Biochemist: The target is the AHA_1954 family siderophore ferric iron reductase from Cupriavidus, with this sequence: MLANPPDRLDMLLATAARVVPGLDGTIGDGRAWSLARVEDIVPMVRHLGALHPKAGAHYWALRAWGLHIWQPIYVGVIGTHLCRFAADLSALSQRVEAGCISGFRLVPHAPAHDSEEGSLARTARQLSEGWTRLFTEWRDVGPLPLKAAQRLLADCVLDALLAVQRHRSDWDESRMHAAGRYWLDALDLAGESGFLTYHDQAGAARMALDRKGCCLHYRRSDGEMCVTCPRQKLPERLARLAARDGP

The starting nanobody, numbered sequentially, is: QVQLQESGGGLVQAGGSLRLSCAVSGSISSIDLIGWYRQAPGKQREFVASIHKAGFIDYRDSVKGRFTISRDNAKNTVYLQMNSLKPEDTAVYYCNAKVFTDGLPPRVEDYWGQGTQVTVSS

Predicted structure:
């Protein structure tokens, strides 16, 4: 059964909100709002600088990059694997208010392709084209190295797949690795992130990101090294991941 | 998590004033962006005003000069002073808080209050 285009998009937004706290959007005719221009994202970087002055400009830029890219990535990945269609991500806009992204909106449209594989290919192409244009404009925002931007984007895609896995009981570890490779290959980001397996304190196998890039979070005055930080040796990461999940 | 409770709504004549309050559970300093949205019957919810924890403020154009957002960190409260009210300002006003997660990759978590009715009669 085919739903009307607004009904499909409503289903996508409801699914996204259920799967990821804070991924809340609306459907509407409003004009596109975007952080695609330097003048739209510079205030966000300045706000991060005011909050975390000792963390440095590389941290501010990288954090702002992550905050900028996550909504279209999660919407695209969730749409592909939990709704089995490709939303038109060019119809997704973000509203910047007080130097922060305050939400997103989808302009009504008819989503392309219902097959999971076709939806993946179309979504990956849209994301690849979009982040390439966005990164070019980022050159005047702050010191964001290309490799760091690529690695955080890859982390975001794979983290969205971890969220999908919680809602796909047919996705075992092998399927997750295959999905991750296919997404990163389609995005020309092969090797920029990955998955690892660890065992929680009860002995259950679990998956986490095998990240390649540091988020620099430890540079904040209130920050700690993240559990998945690649600056940690593997045994330490596994131990911290196991402790995170246990009582 | 974060809980938000609005107060101060009511019925007011055009040209009048109201002050809305949003009480925040926990520490307001953990919230990255807090502010107000409104929704009139049959319309989509729209942005009104916000204040970033670093002090930056933004307003919807139609309320600039009439509305003032402020925060009192000691009382964990955000205020919206609404002056020169017009019938077009009639709506349910919602407090909204955004917390940028420390998770990787970074995300934004939204928290909403239950809303308080503002009715401006002509």
């Amino acid at each position: 059964m085919l739903a009307n285009p607004p009904d499909r998009l409503d289903m996508l937004l409801a699914t996204a909100a259920r799967v990821v706290p804070g991924l809340d959007g609306t459907i509407g005719d409003g004009r596109a709002w975007s952080l695609a221009r330097v003048e739209d994202i510079v205030p966000m970087v300045r706000h991060l600088g005011a909050l975390h002055p000792k963390a440095g400009a590389h941290y501010w830029a990288l954090r702002a990059w992550g905050l900028h890219i996550w909504q279209p990535i999660y919407v695209g990945v969730i749409g592909t694997h939990l709704c089995r269609f490709a939303a038109d991500l060019s119809a997704l806009s973000q509203r910047v208010e007080a130097g922060c992204i305050s939400g997103f909106r989808l302009v009504p449209h008819a989503p392309a392709h219902d097959s999971e594989e076709g939806s993946l290919a179309r979504t990956a192409r849209q994301l690849s084209e979009g982040w390439t244009r966005l990164f070019t404009e980022w050159r005047d925002v702050g010191p964001l190295p290309l490799k760091a931007a690529q690695r955080l984007l890859a982390d975001c895609v794979l983290d969205a797949l971890l969220a999908v896995q919680r809602h796909r009981s047919d996705w075992d570890e092998s399927r997750m690795h295959a999905a991750g490779r296919y997404w990163l290959d389609a995005l020309d980001l092969a090797g920029e992130s990955g998955f690892l397996t660890y065992h929680d304190q009860a002995g259950a196998a679990r998956m986490a990101l095998d990240r390649k890039g540091c988020c620099l979070h430890y540079r904040r005055s209130d920050g700690e090294m993240c559990v998945t930080c690649p600056r940690q040796k593997l045994p330490e990461r596994l131990a911290r991941l196991a402790a995170r999940d246990g009582p | 998590q974060v809980q938000l409770q609005e107060s101060g709504g009511g019925l007011v004549q055009a040209g009048g004033s109201l002050r809305l309050s949003c009480a925040v559970s926990g520490s307001i300093s953990s919230i990255d962006l807090i502010g107000w949205y409104r929704q009139a019957p049959g319309k989509q919810r729209e942005f009104v005003a916000s204040i970033h924890k670093a002090g930056f403020i933004d307003y919807r154009d139609s309320v600039k000069g009439r509305f003032t957002i402020s925060r009192d960190n000691a009382k964990n409260t955000v205020y919206l002073q609404m002056n020169s009210l017009k019938p077009e300002d009639t709506a349910v006003y919602y407090c909204n808080a955004k917390v940028f997660t420390d998770g990787l990759p970074p995300r934004v978590e939204d928290y909403w209050g239950q809303g308080t009715q503002v009715t401006v009669s002509s």

Structural biologist: All the structures and binding effects here are computed, and experiments would be needed to confirm them.

Biochemist: What does D110->S do in the nanobody's CDR3?

Structural biologist: It is predicted to be advantageous. The aspartate sits near the target's D24, pairing two negative charges. Serine only grazes target P21, G22 and D24, so the gain probably comes from relieving repulsion. This mutant becomes the best design so far.

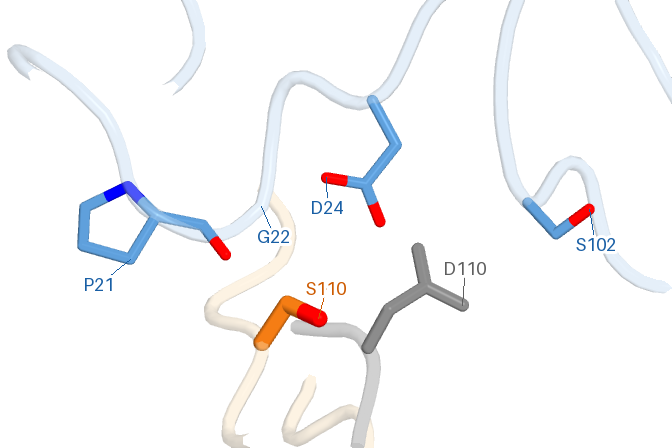
D110->S beside target P21, G22, D24 and S102, with the old side chain gray, the new one orange and target residues blue. Throughout, dashed lines are the polar contacts of just the one model drawn; the discussion ignores those that don't recur across predictions.

Biochemist: With S110 kept, what about S50->R in CDR2?

Structural biologist: That is predicted to be severely damaging. The serine lies just within reach of target E97 and A98, and with arginine there is no reliable model of the complex. A nearby glutamate might seem inviting, but there may be no room for so long a side chain.

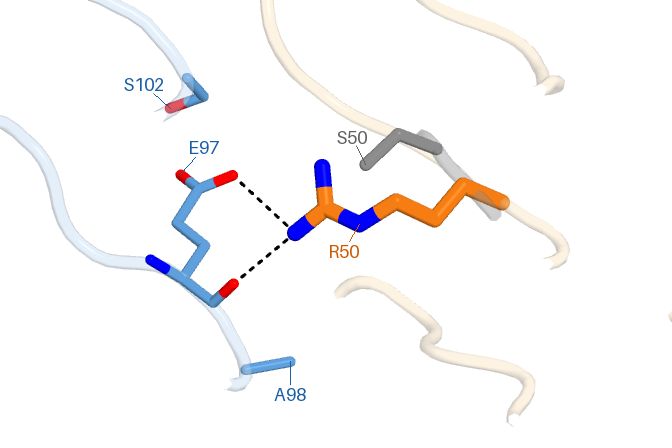
S50->R with target E97, A98 and S102.

Biochemist: And H52->D, also in CDR2?

Structural biologist: Heavy damage is predicted. The histidine rests against target C100, whereas aspartate only skims target H47, A50 and L51. The nanobody's F47 and D58 also lose their contacts with target E97, and D58 its hydrogen bond to the target's A98 backbone. A charge here seems to unsettle the neighboring interface.

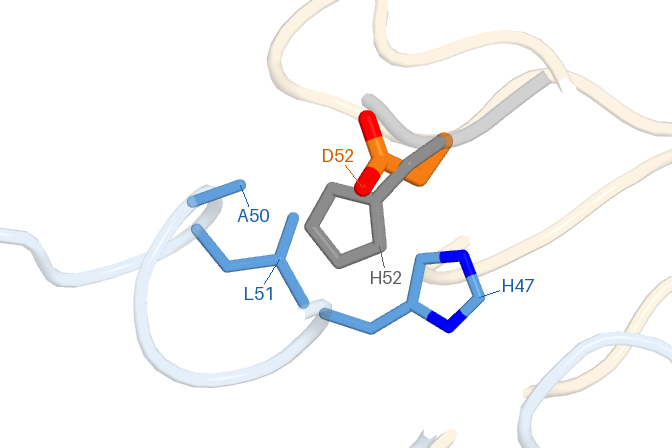
H52->D near target H47, A50 and L51, with the old binder laid onto the new pose.

Biochemist: How does L33->K in CDR1 fare?

Structural biologist: It is predicted to be very damaging. Leucine lightly touches target E97, A98, C100 and S102, while the lysine mutant has no dependable binding pose. Placing a charge against this partly nonpolar patch may be costly.

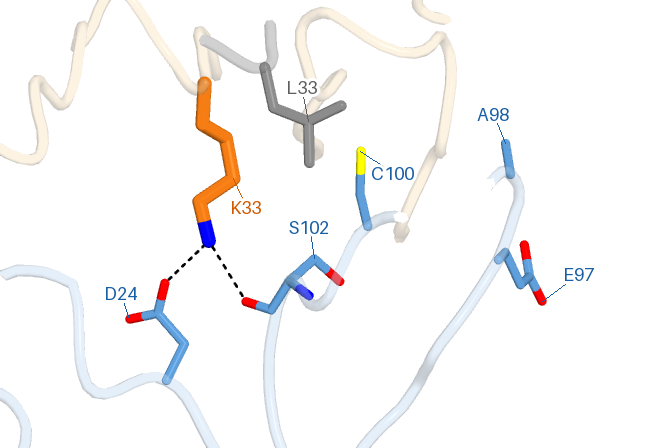
L33->K with target D24, E97, A98, C100 and S102.

Biochemist: What happens with K53->D in CDR2?

Structural biologist: The substitution is predicted to be damaging. Lysine leans on the target's helical residue L51, presumably through its hydrocarbon stem, and the shorter aspartate hardly reaches it.

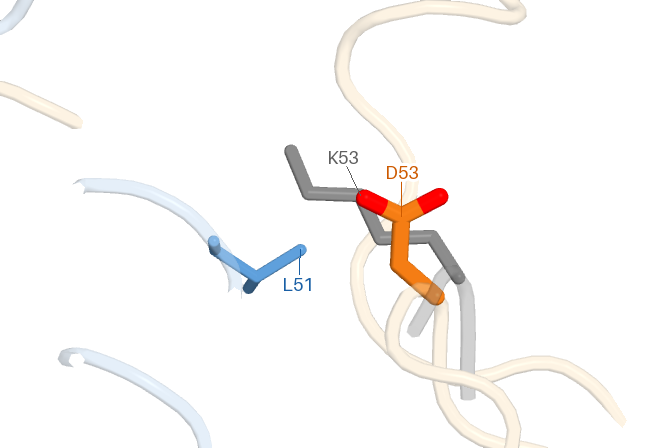
K53->D beside target L51.

Biochemist: And K53->E?

Structural biologist: That one is predicted to be tolerated, with no real change. Glutamate keeps the contact with target L51. Since it carries the same charge as aspartate, reach appears to matter more than charge here. The best design so far retains K53.

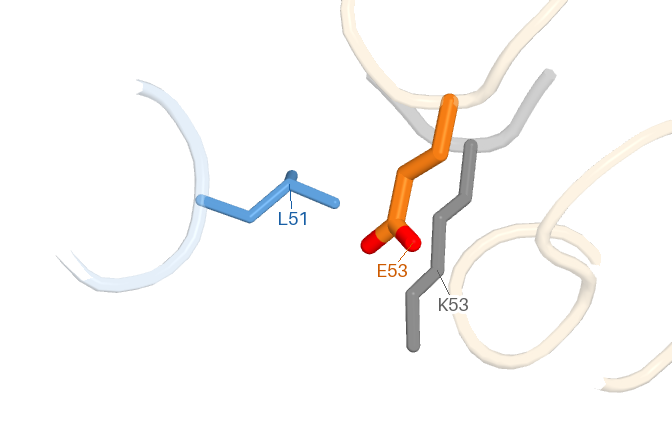
K53->E beside target L51.

Biochemist: What about K53->I/F56->L/D102->Y, spanning CDR2 and CDR3?

Structural biologist: Together they are predicted to be damaging. I53 still meets target L51, and L56 meets target H47 and A98 as phenylalanine does, but the nanobody's A54 loses contact with L51. Y102 lies against target H217 and R220, yet cannot make the aspartate's salt bridge to R220. That loss is a plausible cause, though the three substitutions cannot be separated.

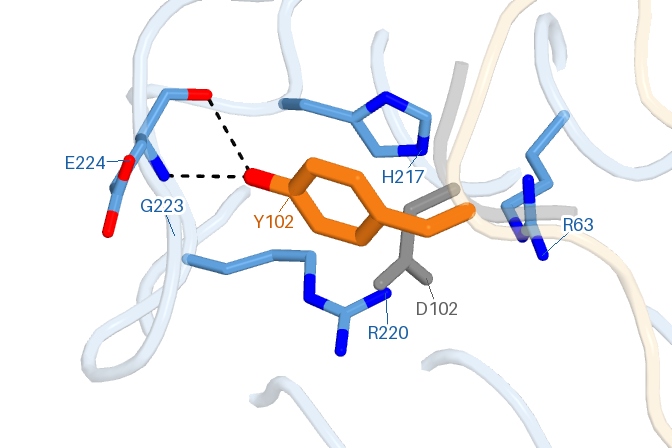
D102->Y with target R63, H217, R220, G223 and E224.

Biochemist: How does E109->Y in CDR3 compare?

Structural biologist: It is predicted to be damaging. Glutamate only brushes the target loop at P21 and G22, while tyrosine settles against P21. A ring against proline is often favorable, so the contacts do not explain this result.

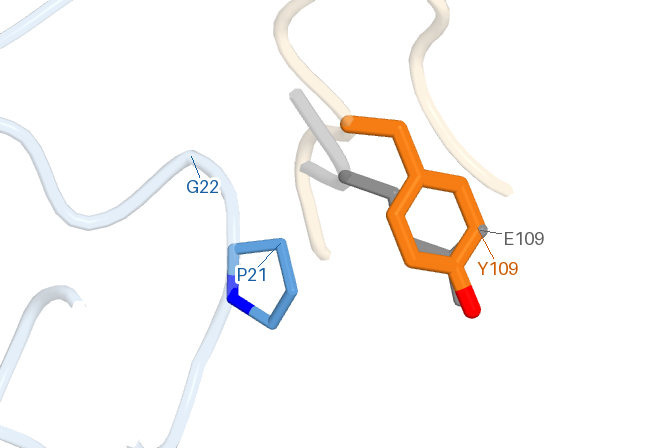
E109->Y beside target P21 and G22.

Biochemist: Back in CDR1, what does L33->G do?

Structural biologist: The prediction is that it is strongly damaging. Glycine removes the side chain that sits by target E97, A98, C100 and S102, and no trustworthy pose emerges. Leucine may fill space or steady its own loop more than its light contacts suggest.

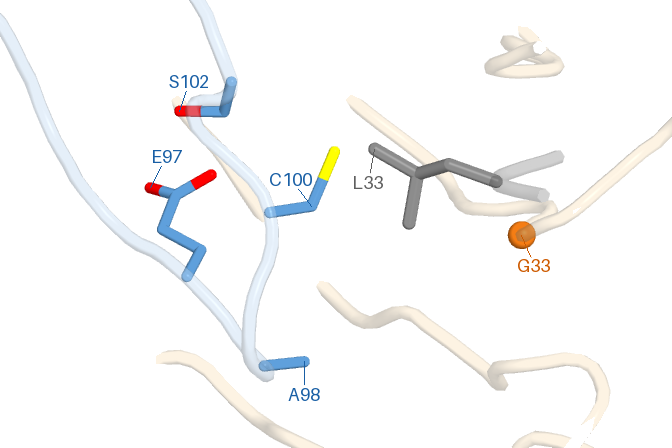
L33->G with target E97, A98, C100 and S102.

Biochemist: And H52->S in CDR2?

Structural biologist: This substitution is predicted to be advantageous. In place of histidine's contact with target C100, serine nestles against target H47 and hydrogen bonds to it. The nanobody's F56 also reaches target R46, and its K98 gains a hydrogen bond to the backbone of target S102. Given the aspartate result, small size alone seems insufficient, and a neutral hydroxyl apparently suits this spot. S52 joins S110 in the best design so far.

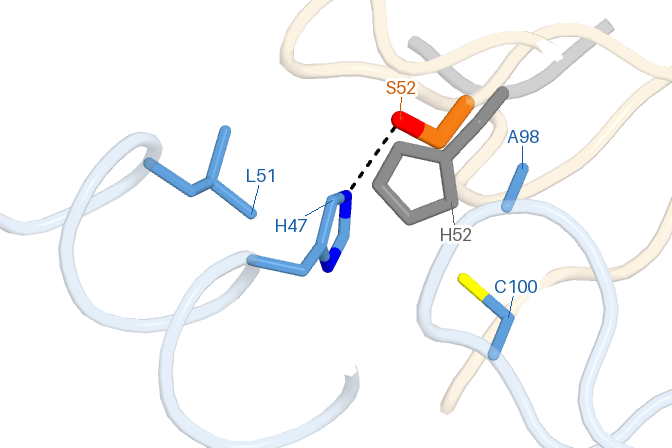
H52->S with target H47, L51, A98 and C100.

Biochemist: On that background, what about L33->P?

Structural biologist: Proline is predicted to be damaging. Leucine now contacts target E97 and C100, and proline shifts to A98 and C100. The nanobody's D32 gains a hydrogen bond to target H47, and its K98 and V108 reach target C100. However, its K53 and A54 both lose target L51, and its D58 no longer lies against target A98. The CDR2 losses seem to outweigh the gains.

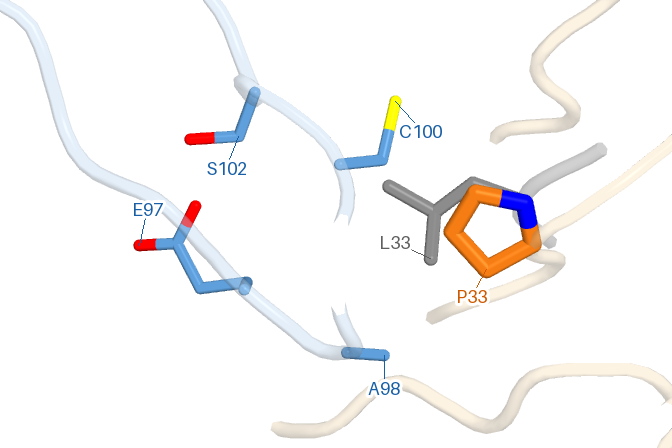
L33->P with target E97, A98, C100 and S102.

Biochemist: What does P105->A do in CDR3?

Structural biologist: It is predicted to be tolerated, leaving the design about level. Proline lies along target D155, C156 and D159, whereas alanine faces the target's aromatic W70 and Y74. The nanobody's L104 takes over at D155 and D159, and its G103 backbone hydrogen bonds to target R63. In exchange, its Q44 and K98 lose hydrogen bonds to the backbones of target I27 and S102, and its F100 leaves target L67. The trade appears even, and P105 stays in the best design so far.

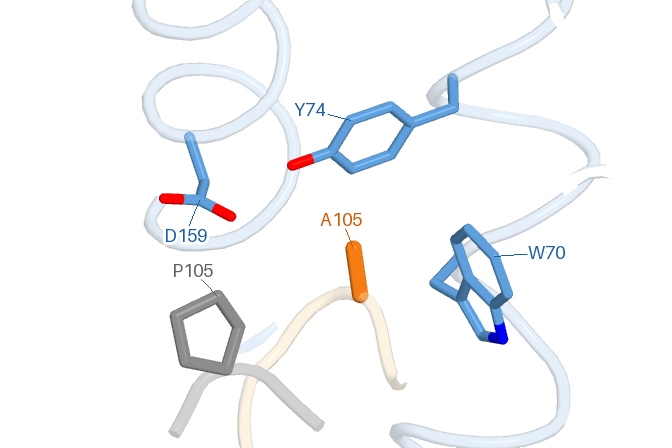
P105->A near target W70, Y74 and D159, with the old binder laid onto the new pose.

Biochemist: How about S50->D in CDR2?

Structural biologist: It is predicted to be highly damaging. Serine's faint contact with target E97 and A98 gives way to a complex that cannot be modelled with confidence. Repulsion from E97 could contribute, but arginine is also poorly accepted, so this site may simply need something small and uncharged.

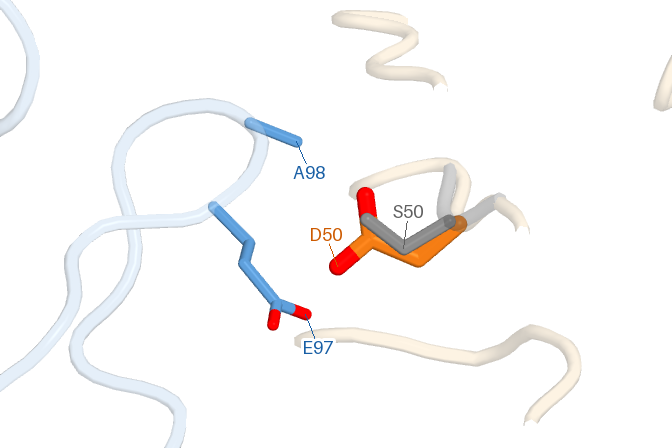
S50->D near target E97 and A98, with the mutant laid onto the earlier design's pose.

Biochemist: And G103->S in CDR3?

Structural biologist: Serine is predicted to be tolerated, making little difference. Glycine just grazes target R63, and serine has no consistent target contact. The nanobody's neighboring D102 gains a salt bridge to R63, without an overall benefit, so G103 is retained.

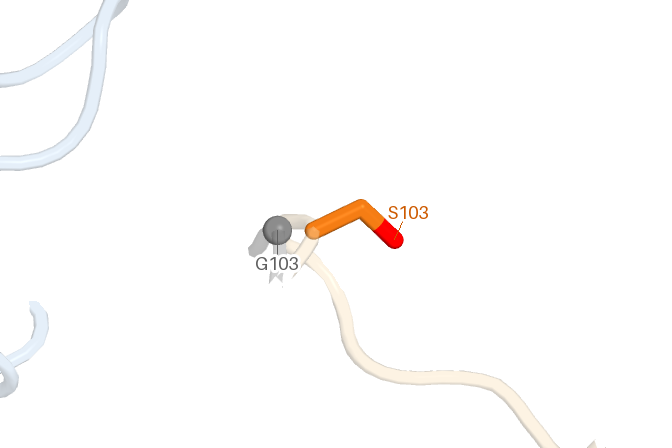
G103->S, with no target residue close enough to be drawn.

Biochemist: What is the effect of K98->T in CDR3?

Structural biologist: It is predicted to be seriously damaging. Lysine lies against target S102 and hydrogen bonds to its backbone. Threonine keeps the contact but not the bond, and the nanobody's S52 no longer sits snugly against target H47. The P105->A mutant loses that same bond without a net penalty, so lysine's length may also help position the loops.

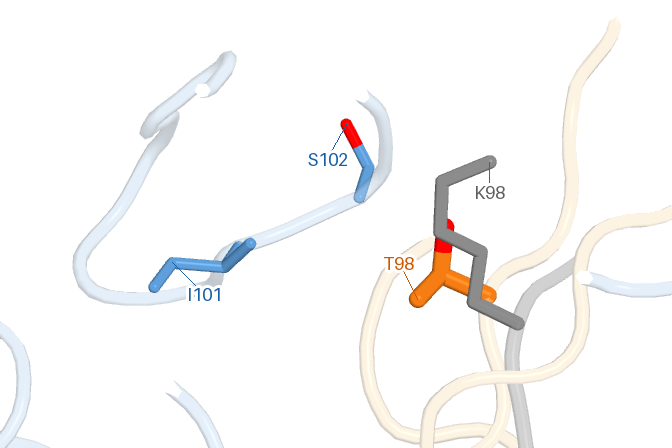
K98->T with target I101 and S102.

Biochemist: What about A54->V/T101->G/P105->A, across CDR2 and CDR3?

Structural biologist: The combination is predicted to be advantageous and is carried forward. Alanine at 54 contacts target L51, while valine extends the coverage to target H47 and A50. G101 gives up the backbone hydrogen bond that T101 makes to target R63, and the nanobody's G103 makes one instead. A105 again moves from the target's D155, C156 and D159 to W70 and Y74, with the nanobody's L104 covering both aspartates. Its Q44 loses the bond to target I27, and its K98 lets go of target S102.

P105->A alone is neutral, so the gain presumably needs at least one of the other substitutions. Fuller helix coverage and a more flexible CDR3 are both plausible, but neither is isolated.

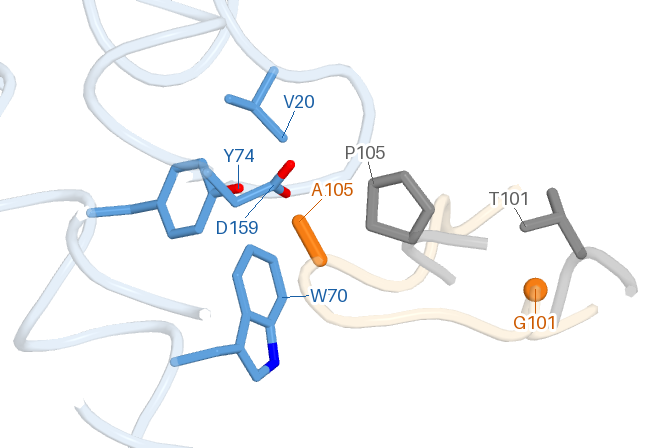
P105->A and T101->G near target V20, W70, Y74 and D159, with the old binder laid onto the new pose.

Biochemist: Which design is best overall?

Structural biologist: The one carrying H52->S/A54->V/T101->G/P105->A/D110->S. It is predicted to be far better than the starting nanobody, with a confidently modelled interface. Its sequence is: QVQLQESGGGLVQAGGSLRLSCAVSGSISSIDLIGWYRQAPGKQREFVASISKVGFIDYRDSVKGRFTISRDNAKNTVYLQMNSLKPEDTAVYYCNAKVFGDGLAPRVESYWGQGTQVTVSS

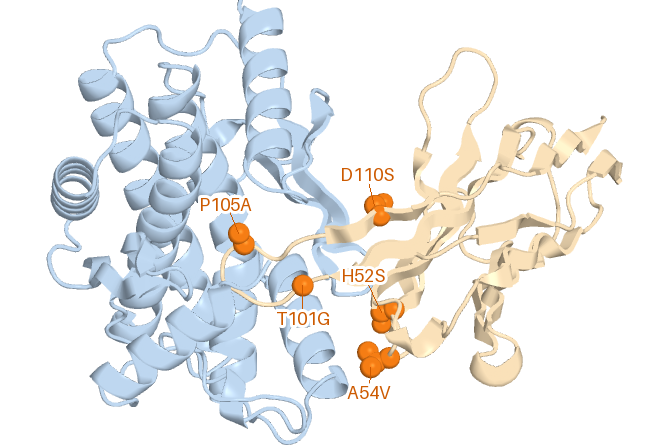
The whole final complex, with the target pale blue, the binder pale orange and side chains that differ from the start as orange spheres.

Biochemist: What does this target want from a binder?

Structural biologist: Along the target helix bearing R46, H47, A50 and L51, the predictions favor a small, neutral hydrogen-bonding side chain at nanobody position 52 and one long enough to reach L51 at 53. The best design adds nonpolar cover from V54 and F56. Around target E97, A98 and C100, the predictions favor leucine at 33 and serine at 50, with the nanobody's Y37, F47, D58 and F100 supplying further contacts.

In CDR3, the favored arrangement pairs D102 with target R220 and the G103 backbone with target R63. Nonpolar L104 lies by target L152, while the compact A105 and P106 meet target W70, with A105 also reaching Y74. Lysine is preferred to threonine at nanobody position 98, although it has no clear target contact in the final model, and position 110 does better with neutral serine near target D24.

The predictions argue against charge at nanobody position 50, aspartate at 52, 53 or 110, tyrosine at 109, and lysine, glycine or proline at 33. They also suggest caution wherever a residue seems only lightly engaged, since some of the largest predicted losses come from such positions.